We start with a 63-residue minibinder that lays two strands and a helix against its target, a (2E)-enoyl-[ACP] glycyltransferase from an unclassified Planctomycetota bacterium.

Here is the target, possibly one domain of the full protein: MSAGPRSIGVTDELLARVLTPYRDNCRYLKSAVVELPGHARAGDPQAVIYGRLAIGESCYIQDTGHFNSVEFNLCYNQLVYALMAQVVVGGLLPAFESWTLDEYLARQLPDVLIHDFSSKFHRPMATGDFEGTVEIVDAVQRSRFLLVHTRCSFRDDAGGHSHGDVSLAIVDRAAGTASRERRAAAAPDVSHS

And here is the starting binder: SFVLELRDPTMNVRVTFDTEEDTVTVRMAAPGQSVDSDDLPPVDLTDDEVDDLVLRMILGAAQ

Backbone model:
Amino acid sequence: MSAGPRSIGVTDELLARVLTPYRDNCRYLKSAVVELPGHARAGDPQAVIYGRLAIGESCYIQDTGHFNSVEFNLCYNQLVYALMAQVVVGGLLPAFESWTLDEYLARQLPDVLIHDFSSKFHRPMATGDFEGTVEIVDAVQRSRFLLVHTRCSFRDDAGGHSHGDVSLAIVDRAAGTASRERRAAAAPDVSHS
Amino acid sequence: SFVLELRDPTMNVRVTFDTEEDTVTVRMAAPGQSVDSDDLPPVDLTDDEVDDLVLRMILGAAQ
């Protein structure tokens, strides 16, 4: 007997808080729902965000008429930030259960680091109204960091489509600093020798 | 199964986490060998050494 899937709307208030760091004309994610599958096996997504997005005007370049790689990255980031915020607020995944929302929002920019990012653009996509998804595929909790593998896709109503894989880390900078200090302290002691 | 892999050609290292088997494997490229090679030899490291290595890959080398 497995738990059924759960669907949780991202509130406008939460989304606004997540997107506060973005300028008004760069806030592309308009609404979202987070889903948890009914089972948690290795290989299955642990959580998924489904978002509606719109890019009325590019915030950095003249309009090209299609979804480009910079917009892909911006939309991915907004989706994954919103996904993790909802996971934190709801206590939805063990890796995030000790976090508060205020802690997450303080850390989402400085401590969430992309390690690897790939994207593929199969068919040009219109940007006026489209769908995006980000899945948390798996995560590896270590004592001083959390590694997360995510998978994303974007599509419009006319067969435009792109997708990607993104590995990111949520690092404890205090732990990283302590590790550097321990290694520095353990280096050959030329000052005492 | 889930495999999360980090590669660093500058440090000549590849770290593979297998979440299904709950294992980590560190492999190091010899001089002149690609970090992408299929036959890199494994290196035995403690969990702390693995974590230090991964943090260096993400945050940059410690002094």

On the binder's strands, F2, L4, L6 and F17 cover a target patch that includes H115, D138, V140 and L147, while the binder's T19 hydrogen-bonds to D138. The helix turns D47, D48, D51 and D52 toward the target's R142 and R144. Further along, its V54 and L55 rest on the target's F145, and its I58 reaches the target's L113 and A169. Every structure and outcome here is a model's prediction, untested by experiment.

The first trial is V54L, in the binder's helix, and predicted affinity falls sharply. Valine sits against the target's F145; with leucine, the model cannot place the binder with confidence. Perhaps the longer side chain does not fit.

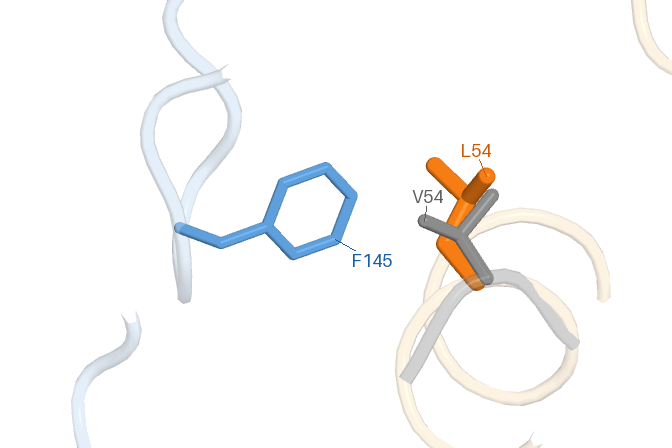
V54L overlaid on the earlier pose, with the old side chain in gray, the new one in orange and the target's F145 in blue. Each close-up shows one of several predicted models, with close polar atoms joined by dashes; the text goes by what most predictions agree on, which may be fewer bonds.

Next comes D52N, on the same helix, which is far less likely to bind, by the model. The aspartate forms a salt bridge with the target's R144, and the variant has no reliable pose. Asparagine is about the same size but neutral, so the lost charge is the likely cause.

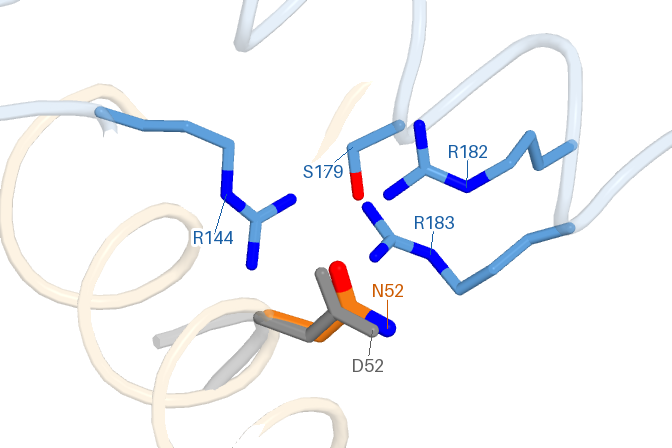
D52N overlaid on the earlier pose, with the target's R144, S179, R182 and R183.

On the binder's first strand, F2L gives a better predicted binder, and we carry it forward. Phenylalanine lies against the target's A42, G43, V137 and D138, whereas leucine only grazes R41, A42, Q46 and D138. These lighter contacts do not explain the gain.

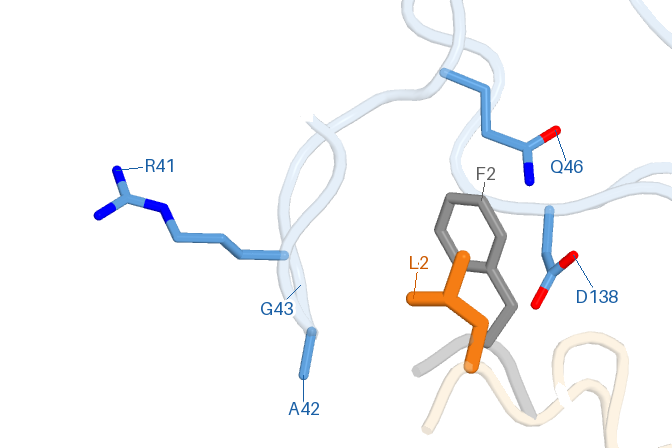
F2L, with the old binder overlaid on the new pose, near the target's R41, A42, G43, Q46 and D138.

Back on the helix, D51M underperforms badly in silico. The aspartate nestles against the target's R142 and F145, pairs its charge with R142 and hydrogen-bonds to S143. Methionine leaves the binder's placement uncertain, probably because a greasy side chain cannot replace those polar interactions.

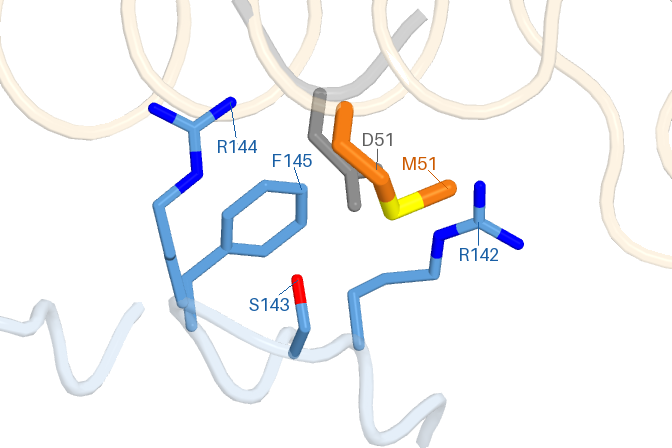
D51M overlaid on the earlier pose, with the target's R142, S143, R144 and F145.

With E20D, in a binder loop, predicted affinity holds about level. Neither acid makes lasting contact with the target. The binder's L55 loses touch with the target's V171, at no apparent cost, and we keep the glutamate.

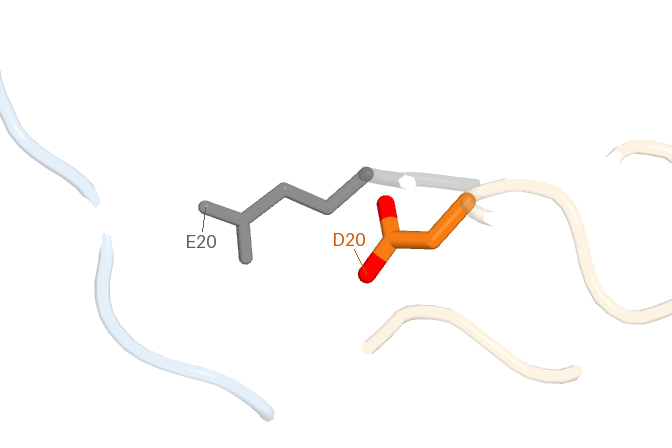
E20D, with no target residue near enough to show.

Another loop mutation, A30P, outperforms the best design so far in silico and joins F2L. Neither alanine nor proline steadily touches the target, but the pose shifts. The binder's S1 gains a backbone hydrogen bond to the target's D138, and its L2 settles against the target's L147 and H149. Meanwhile, the binder's L6 leaves L147, and its D51 loses the bond to the target's S143. Proline restricts the backbone, so it may reseat the binder by stiffening this loop.

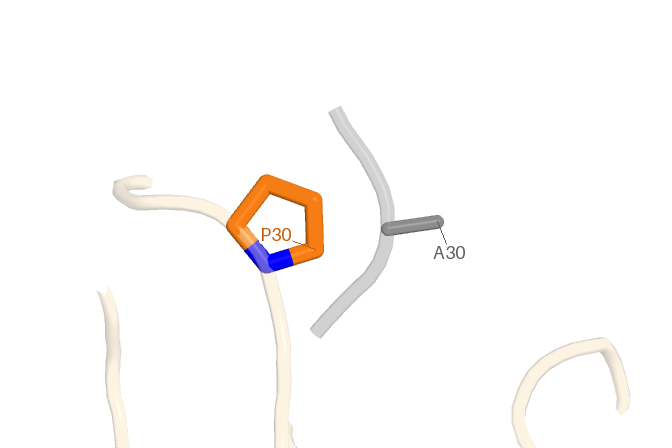
A30P, with the old binder overlaid on the new pose and no target residue close by.

Now E20D is tried on the proline-containing design, and the model finds it about as likely to bind. The position has no stable target contact with either side chain, so shortening it has little to disturb. E20 stays.

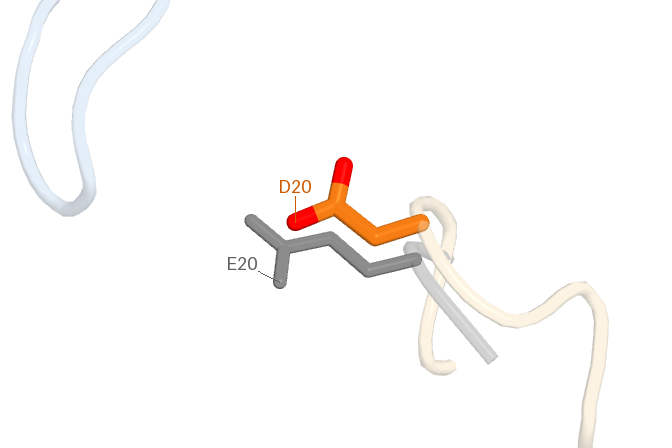
E20D, too far from the target for any of its residues to be drawn.

The helix mutation D47E leaves predicted affinity essentially unchanged. Aspartate makes a salt bridge with the target's R142, while the longer glutamate merely brushes it. That particular bridge seems dispensable, at least while the position remains acidic. We continue with D47.

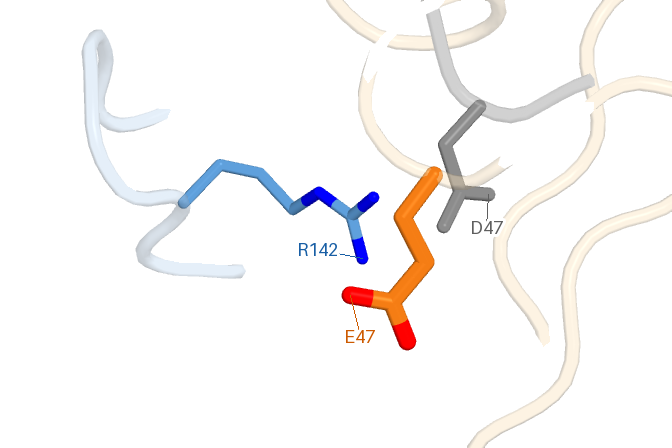
D47E beside the target's R142.

The same swap further along, D52E, gives a comparable predicted binder and is not kept. Both acids form the salt bridge with the target's R144. Set beside D52N, this suggests that charge matters more here than length.

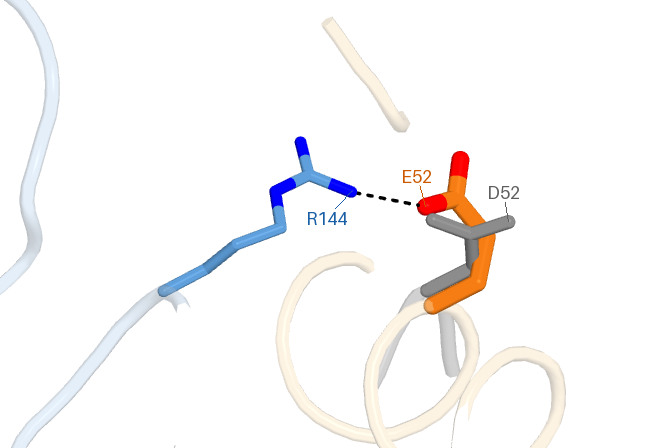
D52E beside the target's R144.

On the binder's second strand we have V13A, and predicted affinity rises. Neither residue is in steady contact with the target, so the interface offers no explanation; an effect on the binder's own fold is only a guess. The best design so far now carries F2L, A30P and V13A.

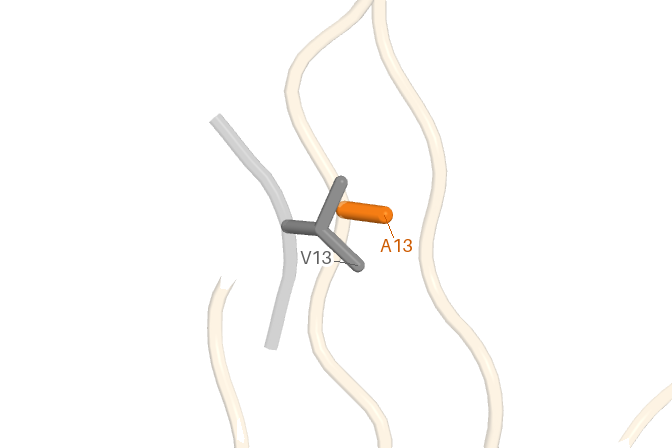
V13A, with no target residue within drawing distance.

D51K makes a much poorer predicted binder. The aspartate rests on the target's F145 and forms a salt bridge with R142, and with lysine no trustworthy pose emerges. Putting a positive charge beside that arginine plausibly turns attraction into repulsion.

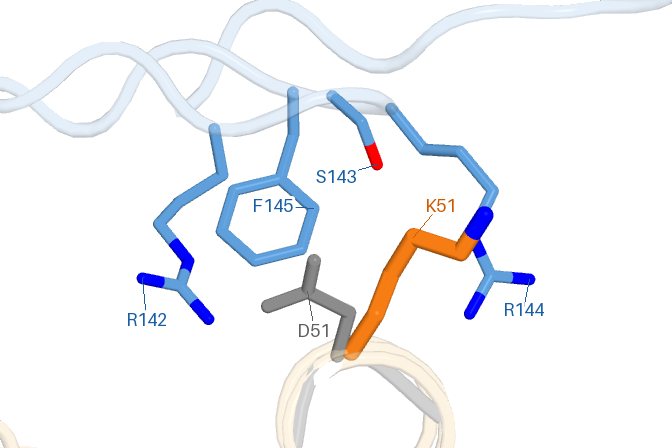
D51K overlaid on the earlier pose, with the target's R142 through F145.

One helical turn away, D48T performs about the same in silico. D48 has a backbone hydrogen bond with the target's R144, which threonine scarcely contacts. This acid makes no salt bridge, which may be why its charge can be spared. The mutation is set aside.

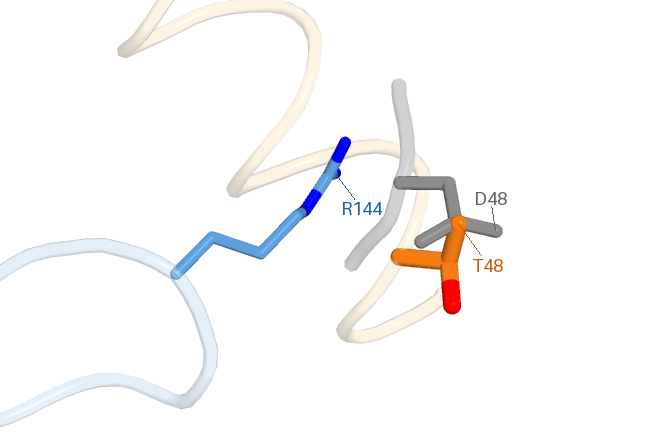
D48T beside the target's R144.

With V54A, predicted affinity hardly moves, and valine stays. In this design valine touches the target's F145 and L147, while alanine reaches only F145. The binder's F17 and I58 also pick up contact with F145, perhaps compensating, although I58 lets go of the target's L113. Taken with V54L, the position appears to tolerate shrinking far better than growing.

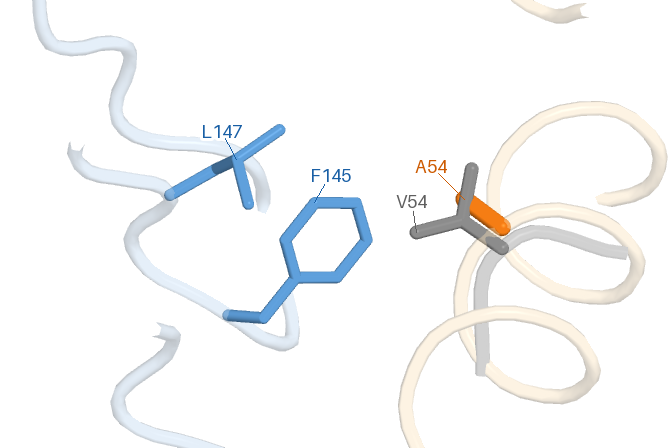
V54A with the target's F145 and L147.

On the first strand, L4I underperforms in silico. Leucine lies on the target's H115 and L147; isoleucine keeps L147 but trades H115 for D138, A139 and V140. The binder's L2 also loses its own contact with V140. Isoleucine branches closer to the backbone, and it may intrude where L2 belongs, so touching more of the target need not help.

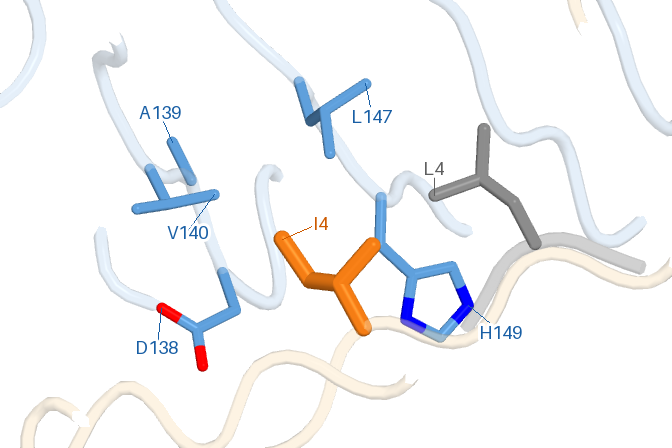
L4I, with the old binder overlaid on the new pose, among the target's D138, A139, V140, L147 and H149.

Returning to the helix with D47F, we see predicted affinity fall steeply. Phenylalanine cannot make the aspartate's salt bridge to the target's R142, and the model finds no convincing pose. Since glutamate gives up that bridge harmlessly, the likelier problem is the missing charge, the bulky ring, or both.

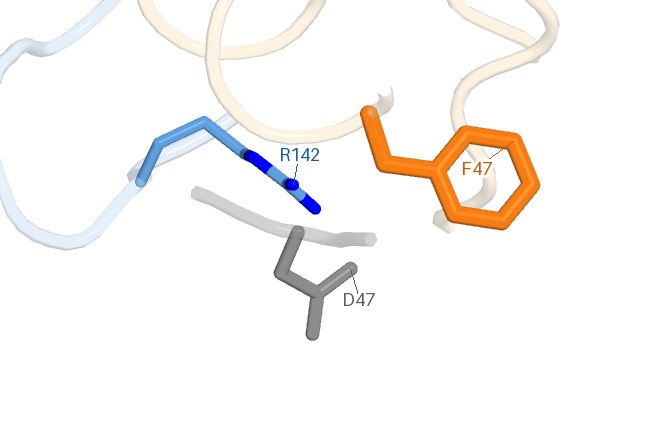
D47F overlaid on the earlier pose, beside the target's R142.

Near the binder's C terminus, A62D is neither a better nor a poorer predicted binder. This loop position has no persistent target contact before or after, so the added charge apparently finds no partner. Alanine remains.

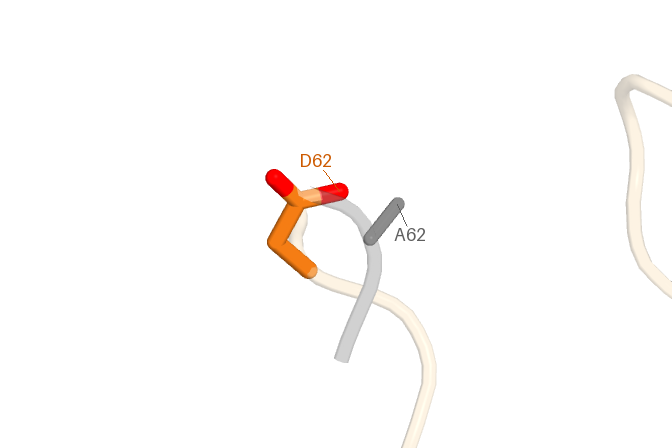
A62D, with no target residue close enough to appear.

E5D, on the first strand, makes the design less likely to bind, by the model. Glutamate only skims the target's H115, whereas with aspartate there is a backbone hydrogen bond to it. That does not account for the loss, though aspartate's generally poorer fit in strands might.

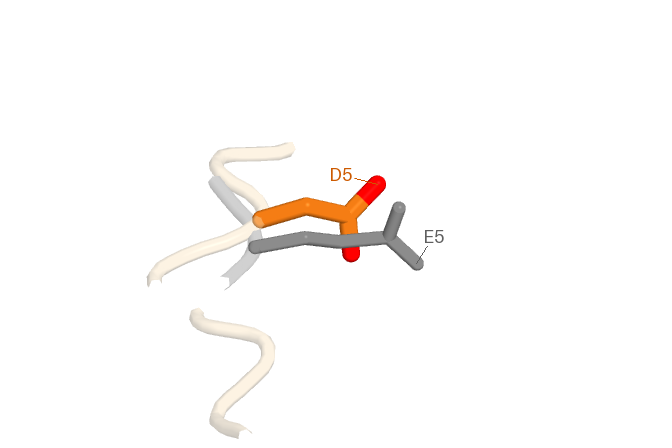
E5D, shown without any target residue.

With D51N, predicted affinity falls a long way. Aspartate contacts the target's F145 and bridges to R142, but the asparagine variant cannot be placed reliably. Asparagine nearly preserves the shape and still fares like methionine and lysine, which points to the negative charge as what this position needs.

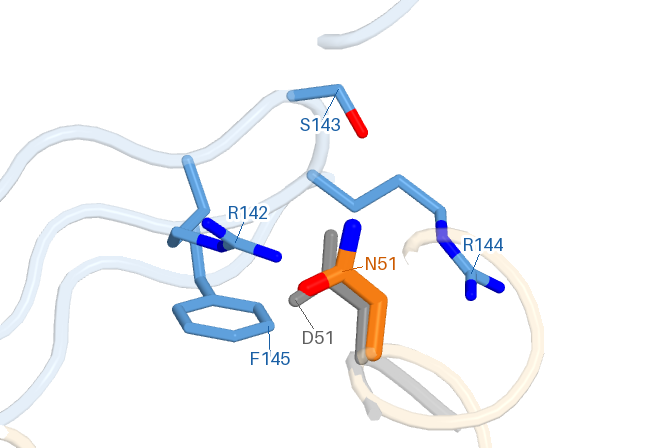
D51N overlaid on the earlier pose, with the target's R142, S143, R144 and F145.

The best design overall therefore carries F2L, V13A and A30P. It is a far better predicted binder than the starting design, and the model is confident in its interface.

Here is its sequence: SLVLELRDPTMNARVTFDTEEDTVTVRMAPPGQSVDSDDLPPVDLTDDEVDDLVLRMILGAAQ

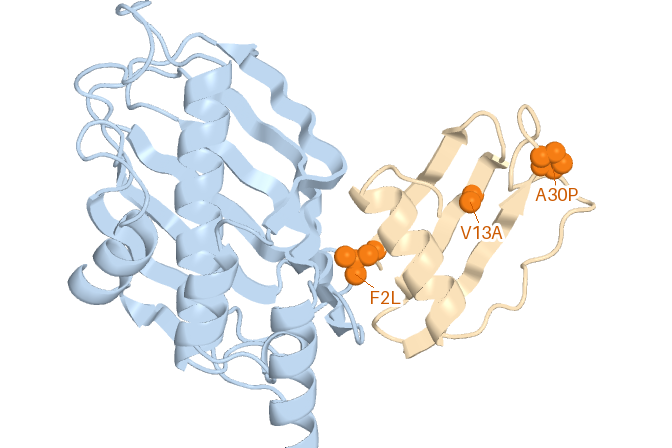
The whole final complex, with the target in pale blue, the binder in pale orange and the side chains changed by F2L, V13A and A30P as orange spheres.

So what does this target want from a binder? The predictions favor acidic side chains facing its R142 and R144. On the binder, that means aspartate at 51, and either aspartate or glutamate at 47 and 52, while 48 also accepts threonine.

Beside those charges, they favor a well-fitted hydrophobic surface. The binder's L2, L4 and F17 cover the target's strands around V140 and L147, with its S1 and T19 hydrogen-bonding to the target's D138. On the helix, a small residue at 54, valine or alanine, joins L55 against the target's F145, and the binder's I58 meets the target's L113 and A169. For the binder's S1, T19, F17, L55 and I58, we have only modelled contacts to go on, since no trial changes them. Away from the interface, the predictions prefer alanine at binder position 13 and proline at 30.

What they disfavor in the binder is losing the negative charge at 51 or 52, an aromatic ring at 47 or a residue as large as leucine at 54, and, less severely, isoleucine at 4 or aspartate at 5.